Antibody Fv variants against a PemK-like protein

Target, a PemK-like protein from Eubacteriales: MIGKIYWVIFKYYDNVKHSMSFKKRPVLIIGEADRKDYVVLPISRVTRKEHLDMRYDFEMQGKDYPALLLKATSYVRTHKQTVVNIGELAECIADFREEYPEAYISVMALVEEFQKELINKAF

Starting Fv, with heavy (HC) and light (LC) chains each numbered sequentially: VH: QVQLQQSGPRLVRPSQTLSLTCAISGDSSSPVLSYGSWIRQSPSRGLEWLGRTLPQISGFNDYAVSVKSRITVNPDTSRNQFTLQLNSVTPEDTALYYCARQPTDAPGGIFDYWGQGTLVTVSS VL: QSALTQPASVSGSPGQSITISCTGTSSDVAAGRSVTWYQQHPDKAPKVLLYYVNKRASGVSSRFSGSKSGNTASLTISGLQAEDQADYHCSSRAGIDEFVFGGGTKLTVL

A model of the two together, with the target as the first chain:
Amino acid sequence: MIGKIYWVIFKYYDNVKHSMSFKKRPVLIIGEADRKDYVVLPISRVTRKEHLDMRYDFEMQGKDYPALLLKATSYVRTHKQTVVNIGELAECIADFREEYPEAYISVMALVEEFQKELINKAF
Amino acid sequence: QVQLQQSGPRLVRPSQTLSLTCAISGDSSSPVLSYGSWIRQSPSRGLEWLGRTLPQISGFNDYAVSVKSRITVNPDTSRNQFTLQLNSVTPEDTALYYCARQPTDAPGGIFDYWGQGTLVTVSS
Amino acid sequence: QSALTQPASVSGSPGQSITISCTGTSSDVAAGRSVTWYQQHPDKAPKVLLYYVNKRASGVSSRFSGSKSGNTASLTISGLQAEDQADYHCSSRAGIDEFVFGGGTKLTVL
């Protein structure tokens, strides 16, 4: 599981509809939270440049990552970890760690940097 | 052991709806989801993927561009089945129709188990 | 929309090696894309032979091997046997909801 990219269904509260809605997005699995829960990084097309985090958004262009089937430049959002249940993992898209080991190491370095900053600010 | 068994009519008139059912047996993997897919084969076009459904996640259906305006693939989880409906058929839809399974825990879109095939003829 | 190109037929004698090609565009078969090979005997459904370019499915003889170079994948059958006479299909995932097959290759064992 770890190092693979999956499509997942994310639930969110839609402030316009005043109800829960669903969004489908790819995630990179980086760890286990417990037996059936996984720590993931969302992957998205950050189409508005002011929403990019210049430090923690890891850029991926489709030509450099053909196994990922990207239609547009996408970003691994290393500062936006979340937990998903195994039942929300709809389909494996790629083994990112196996196919792109240097990129995976770079992503995990950003995760480590963010975690250190988070801990430092909590004191 | 996974087995896929197909059923449905073998003759359909033009402009009507082609309907097929695929029953799955021997699949007991609980945490791993599988797509149910439909693929057809004709001498002129070879193998052609049509569409698929993922029964545990509502709305997670994918359809080939060539048929997306006419196709529906639905799960029937109470009977461990999934169906194909292809509307407004023409003689060009005459083909050998297969259902197949795609595992969700591996990339690449592998069709690892196939039904026996149903030859559907579209003619008056 | 992309297509995978295979020769319509190939032939060989028992004991020989033959190779079947599967050529696509850079977006279908090129580096990083998975390729799957299926064997289909007459009146039977296709059966997986190889996946991920070169990995053999369970129970498939080591006489079957696969490779990829550029936008061409290859299936090689060594030590050709009469029961290898069948149709062979390559496939690839061209997009999230796009699964494509080659036109198929009829192998005749003389």

All structures and outcomes given here are computed predictions, not experimental measurements.

1. The first trial applies HC R52H/T104I to the starting design, the initial reference. HC Arg52 forms a salt bridge with target Glu91, and HC Thr104 shares a backbone hydrogen bond with target Cys92. Following these edits, the Fv is predicted to bind far more weakly. It has no reliable placement on the target. Histidine, shorter and mostly uncharged, probably cannot maintain the salt bridge, although either edit could be responsible.

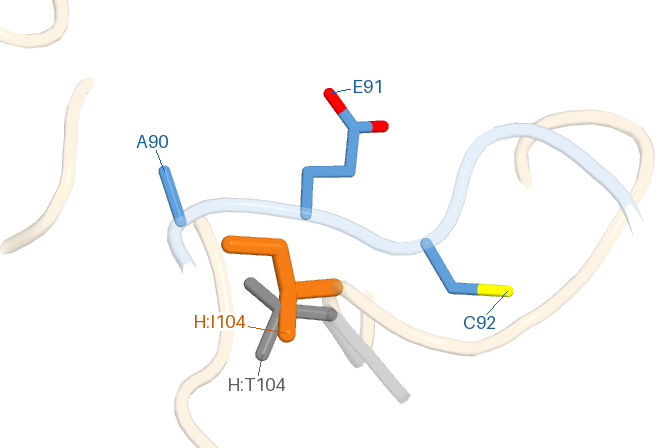
HC T104I, overlaid on the reference pose, with the old side chain gray, the new one orange and target Ala90, Glu91 and Cys92 blue. Only one of the repeated predictions is pictured each time, with dashes for its possible hydrogen bonds; only those that persist from model to model count as bonds in the text.

2. HC A106G replaces an alanine that grazes target Cys92. For this variant, predicted association is disfavored relative to the reference. Its binding geometry is uncertain. So slight a contact explains little, but glycine may make CDR-H3 too flexible.

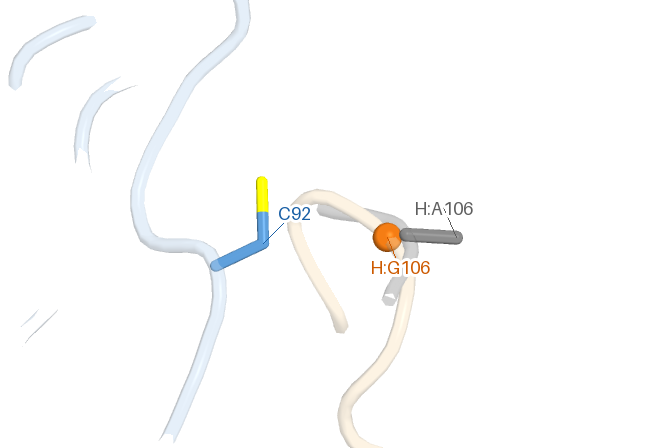
HC A106G beside target Cys92.

3. LC R33K/G95D alters two neighbors of target Leu69: LC Arg33 rests against it, and LC Gly95 just reaches it. If these edits are introduced, binding is expected to stay about the same. LC Lys33 lies against target Glu99, LC Asp95 forms a salt bridge with target Lys71, and HC Phe60 gains contact with target Phe22. These gains may only offset the lost Leu69 packing, and the reference is unchanged.

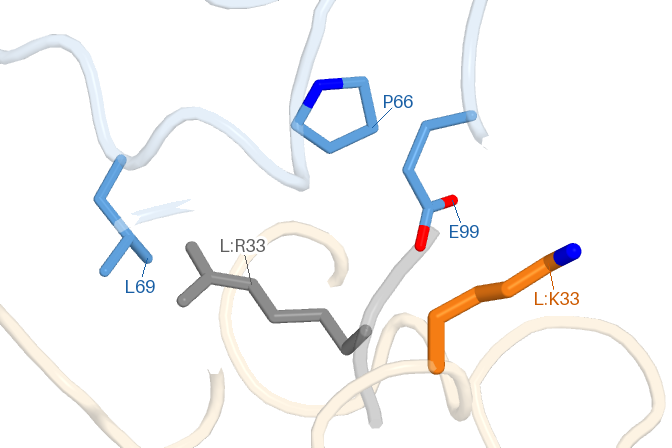
LC R33K with target Pro66, Leu69 and Glu99.

4. HC A106W/P107M changes adjacent CDR-H3 residues, the alanine brushing target Cys92 and the proline lying against target Cys92 and Ala94. The prediction classifies this mutant as strongly affinity-reducing. No dependable complex emerges. Tryptophan may crowd the target strand, or removing proline may loosen the loop; the trial cannot distinguish these effects.

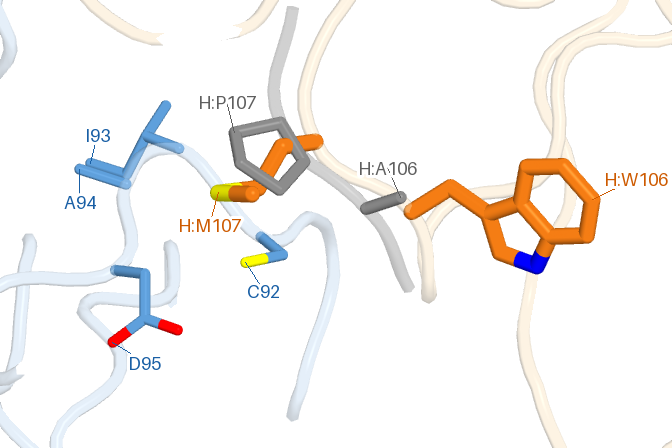
HC A106W/P107M with target Cys92, Ile93, Ala94 and Asp95.

5. LC R93M replaces a CDR-L3 arginine that leans on target Leu69 and forms a salt bridge with target Glu91. Were the binder to take on this edit, the predicted result would be a large loss of binding. The Fv cannot be placed with confidence. Methionine retains a long, flexible side chain, so the missing positive charge is the likely cause.

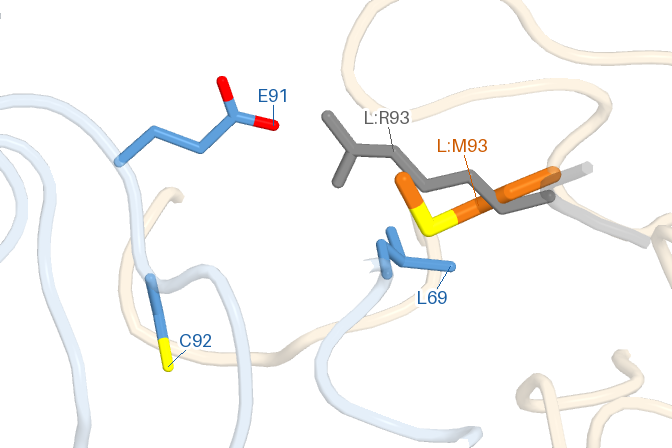
LC R93M with target Leu69, Glu91 and Cys92.

6. HC P107Y replaces the proline that contacts target Cys92 and Ala94. The model suggests that this edit leaves affinity higher than before. HC Tyr107 keeps those contacts and also reaches target Ile93 and Asp95. In this background, the broad ring probably helps by covering more of the strand. The variant becomes the reference.

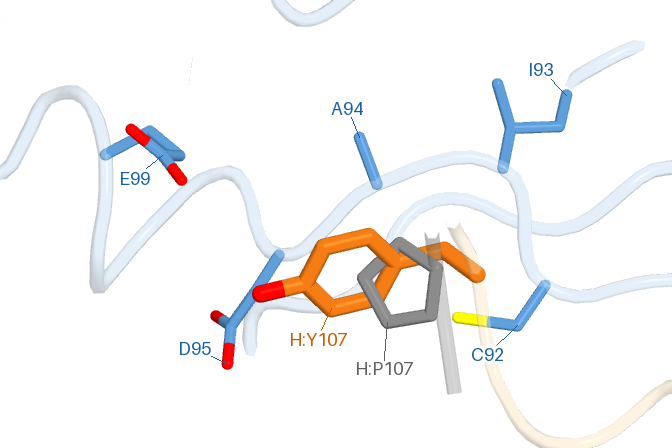
HC P107Y with target Cys92, Ile93, Ala94, Asp95 and Glu99.

7. LC I96Q changes a CDR-L3 isoleucine seated against target Trp7 and Leu69. Following this edit, the Fv is predicted to bind more weakly. LC Gln96 retains both contacts and adds a hydrogen bond to the backbone of target Leu68. That bond apparently does not repay the cost of placing a polar amide on a hydrophobic patch.

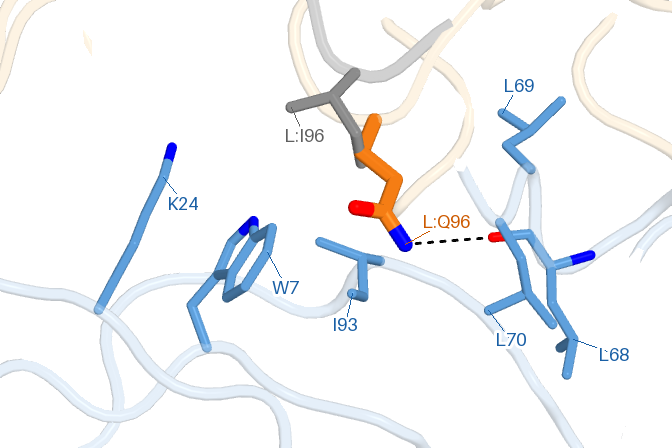
LC I96Q with nearby target residues, including Trp7, Leu68 and Leu69.

8. HC T104N/LC D97E edits both CDR3 loops. HC Thr104 sits against target Ala90 and Glu91 and shares a backbone hydrogen bond with target Cys92, while LC Asp97 has no persistent contact. For the binder carrying both edits, predicted association is favored over the reference. HC Asn104 keeps the Cys92 bond and adds a hydrogen bond to the backbone of target Leu89, and LC Glu97 forms a salt bridge with target Lys71. Elsewhere, HC Leu33 meets target Ala90, HC Tyr35 hydrogen-bonds to target Lys24, and HC Phe60 reaches target Lys23. The new amide, the longer acid or both may account for the gain. Both edits are carried forward.

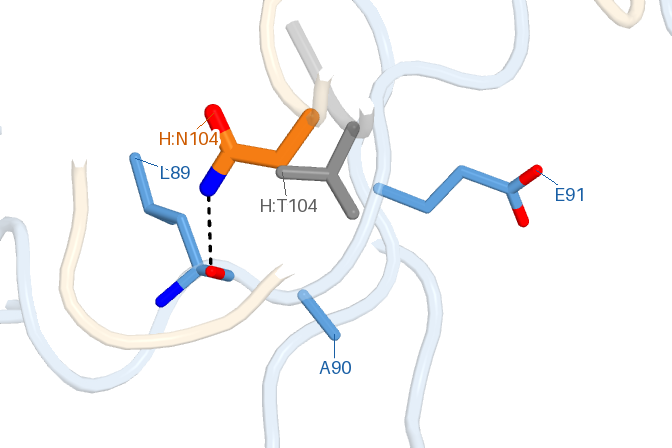
HC T104N with target Leu89, Ala90 and Glu91.

9. LC R93V/A94L replaces the arginine that engages target Leu69 and Glu91, together with an alanine that skims Leu69. If these edits are introduced, binding is expected to weaken greatly. The modelled complex is unreliable. Loss of the Glu91 salt bridge would agree with trial 5, although the bulkier LC Leu94 may also contribute.

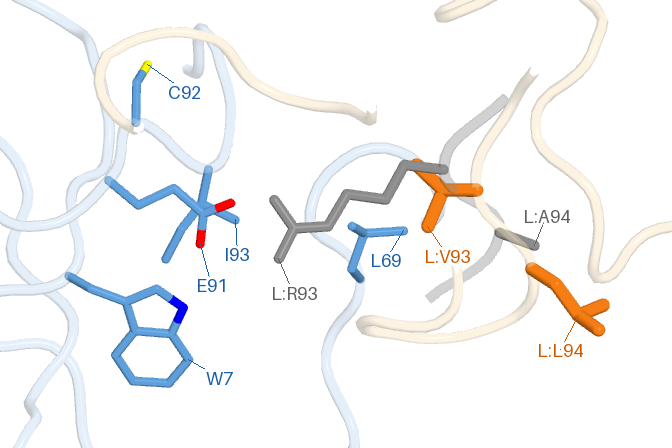
LC R93V/A94L, overlaid on the reference pose, with target residues including Trp7, Leu69 and Glu91.

10. LC E97W replaces the glutamate paired with target Lys71. This mutant is classified as sharply reducing predicted affinity. No well-defined binding mode is found. Earlier references tolerate aspartate here without a salt bridge, so added bulk or loss of the loop's negative charge may matter more than the bridge itself.

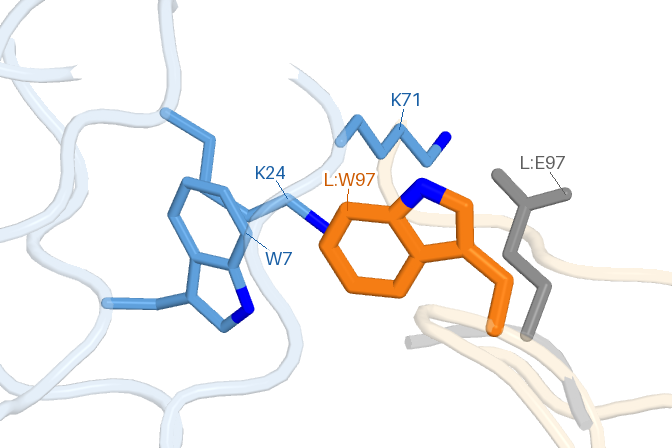
LC E97W, overlaid on the reference pose, with target Trp7, Lys24 and Lys71.

11. HC Y107P puts proline in place of the tyrosine spanning target Cys92 to Asp95. Were the binder to take on this edit, the computed result would be essentially no change in binding. HC Pro107 touches only target Cys92 and Ala94, but LC Ala31 gains a backbone hydrogen bond with target Ala67, and LC Arg33 gains packing and a salt bridge with target Glu98. These contacts may compensate for the missing ring. The reference keeps tyrosine.

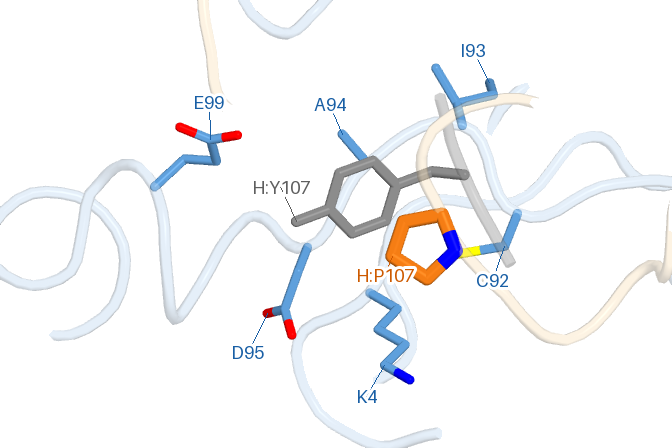
HC Y107P with target residues including Cys92, Ile93, Ala94 and Asp95.

12. LC E97Y again changes the salt-bridge partner of target Lys71. The model suggests that this edit leaves affinity far lower than before. The Fv's position on the target is unresolved. Together with trial 10, this implies that an aromatic ring is a poor substitute for an acid at this point in CDR-L3.

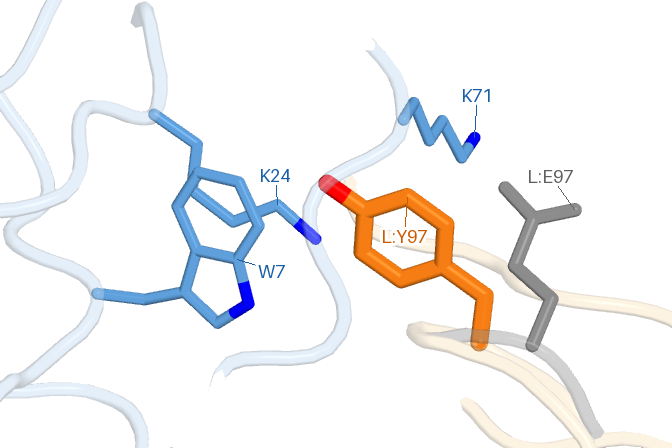
LC E97Y, overlaid on the reference pose, with target Trp7, Lys24 and Lys71.

13. HC F60W/LC G32L enlarges two residues. HC Phe60, in CDR-H2, nestles among target Ile9, Phe22, Lys23 and Lys24, and LC Gly32, in CDR-L1, lightly contacts target Ala67 and Glu99. Following these edits, the Fv is predicted to bind much more weakly. New contacts cannot be assigned reliably. Either larger side chain could crowd the interface, and neither is tested alone.

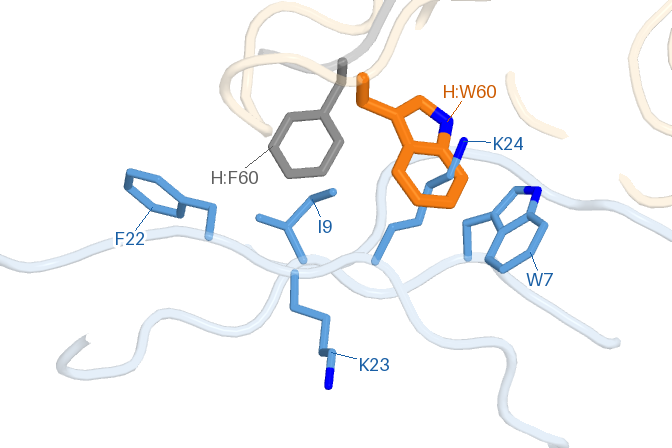
HC F60W, overlaid on the reference pose, with target Trp7, Ile9, Phe22, Lys23 and Lys24.

14. HC P55L/Y107P changes a CDR-H2 proline with no lasting target contact and the tyrosine covering target Cys92 to Asp95. For the binder carrying this pair, predicted association is favored over the reference. HC Leu55 likewise makes no steady contact, and HC Pro107 rests on target Cys92 and Ala94. HC Gly108 gains backbone hydrogen bonds with target Cys92 and Ile93, LC Arg33 forms a salt bridge with target Glu98, and HC Tyr35 loses its packing against target Glu91. Because Y107P alone is neutral in trial 11, the gain appears to require P55L, by itself or in combination. Direct contacts do not explain the leucine's effect, which may involve loop shape. This variant becomes the reference.

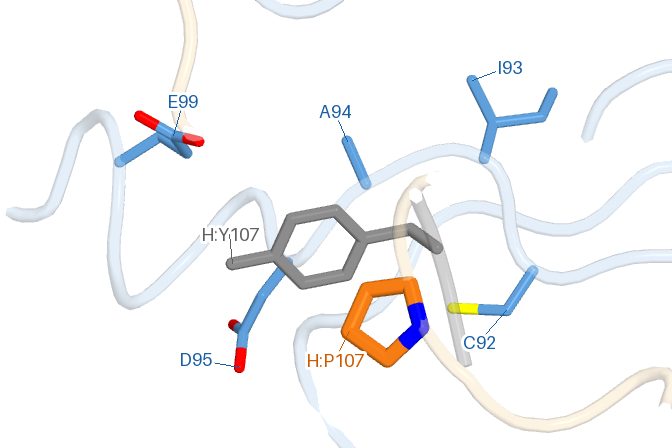
HC Y107P with target Cys92, Ile93, Ala94, Asp95 and Glu99.

15. HC I110Y/LC E97D changes two CDR3 residues, neither of which contacts the target consistently in the current reference. If these edits are introduced, binding is expected to remain about the same. Neither new side chain settles on the target. HC Tyr35 packs against target Glu91, HC Gln102 hydrogen-bonds to it, and LC Arg33 trades its contacts with target Glu98 and Glu99 for packing against target Leu69. Gains and losses plausibly cancel, and the edits are not retained.

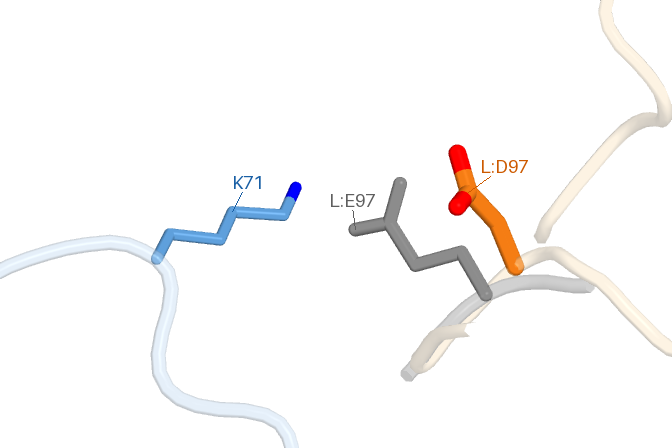
LC E97D beside target Lys71.

The best design overall is that of trial 14, which differs from the start by HC P55L/T104N and LC D97E. Its interface is modelled confidently, and it is predicted to bind far better than the starting Fv.

Final design: VH: QVQLQQSGPRLVRPSQTLSLTCAISGDSSSPVLSYGSWIRQSPSRGLEWLGRTLLQISGFNDYAVSVKSRITVNPDTSRNQFTLQLNSVTPEDTALYYCARQPNDAPGGIFDYWGQGTLVTVSS VL: QSALTQPASVSGSPGQSITISCTGTSSDVAAGRSVTWYQQHPDKAPKVLLYYVNKRASGVSSRFSGSKSGNTASLTISGLQAEDQADYHCSSRAGIEEFVFGGGTKLTVL

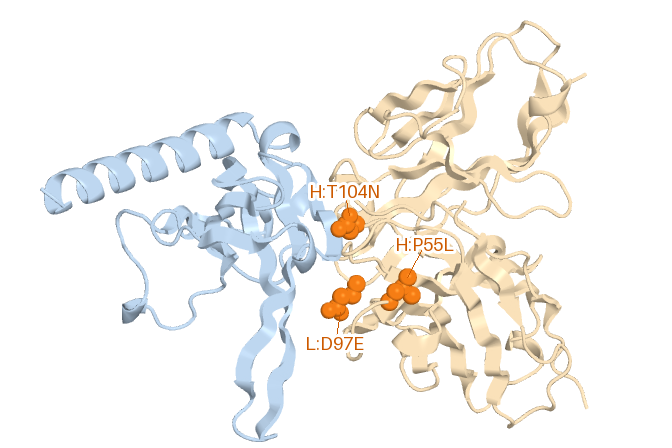
The final complex, with the target pale blue, the binder pale orange and side chains that differ from the start as orange spheres.

The predictions favor a binder that places positive charge at target Glu91 and pairs with the adjoining strand backbone. LC Arg93 and HC Arg52 supply the charge, although only the former is tested alone. HC Asn104 and Gly108 hydrogen-bond to the main chain around target Cys92, and either proline or tyrosine can serve at HC 107, depending on the background. On the flanks, the favored design uses hydrophobic side chains: LC Ile96 against target Trp7 and Leu69, HC Phe60 against target Ile9 and Phe22 to Lys24, and HC Leu33 along target Gly87 to Ala90. An acid is favored at LC 97 even without a steady salt bridge, as is leucine at HC 55 alongside HC Pro107.

The predictions disfavor uncharged replacements at LC 93, a polar amide at LC 96, aromatic rings at LC 97 and glycine at HC 106. Added bulk at HC 60, HC 106, LC 32 or LC 94 also appears risky, though that evidence comes only from paired edits.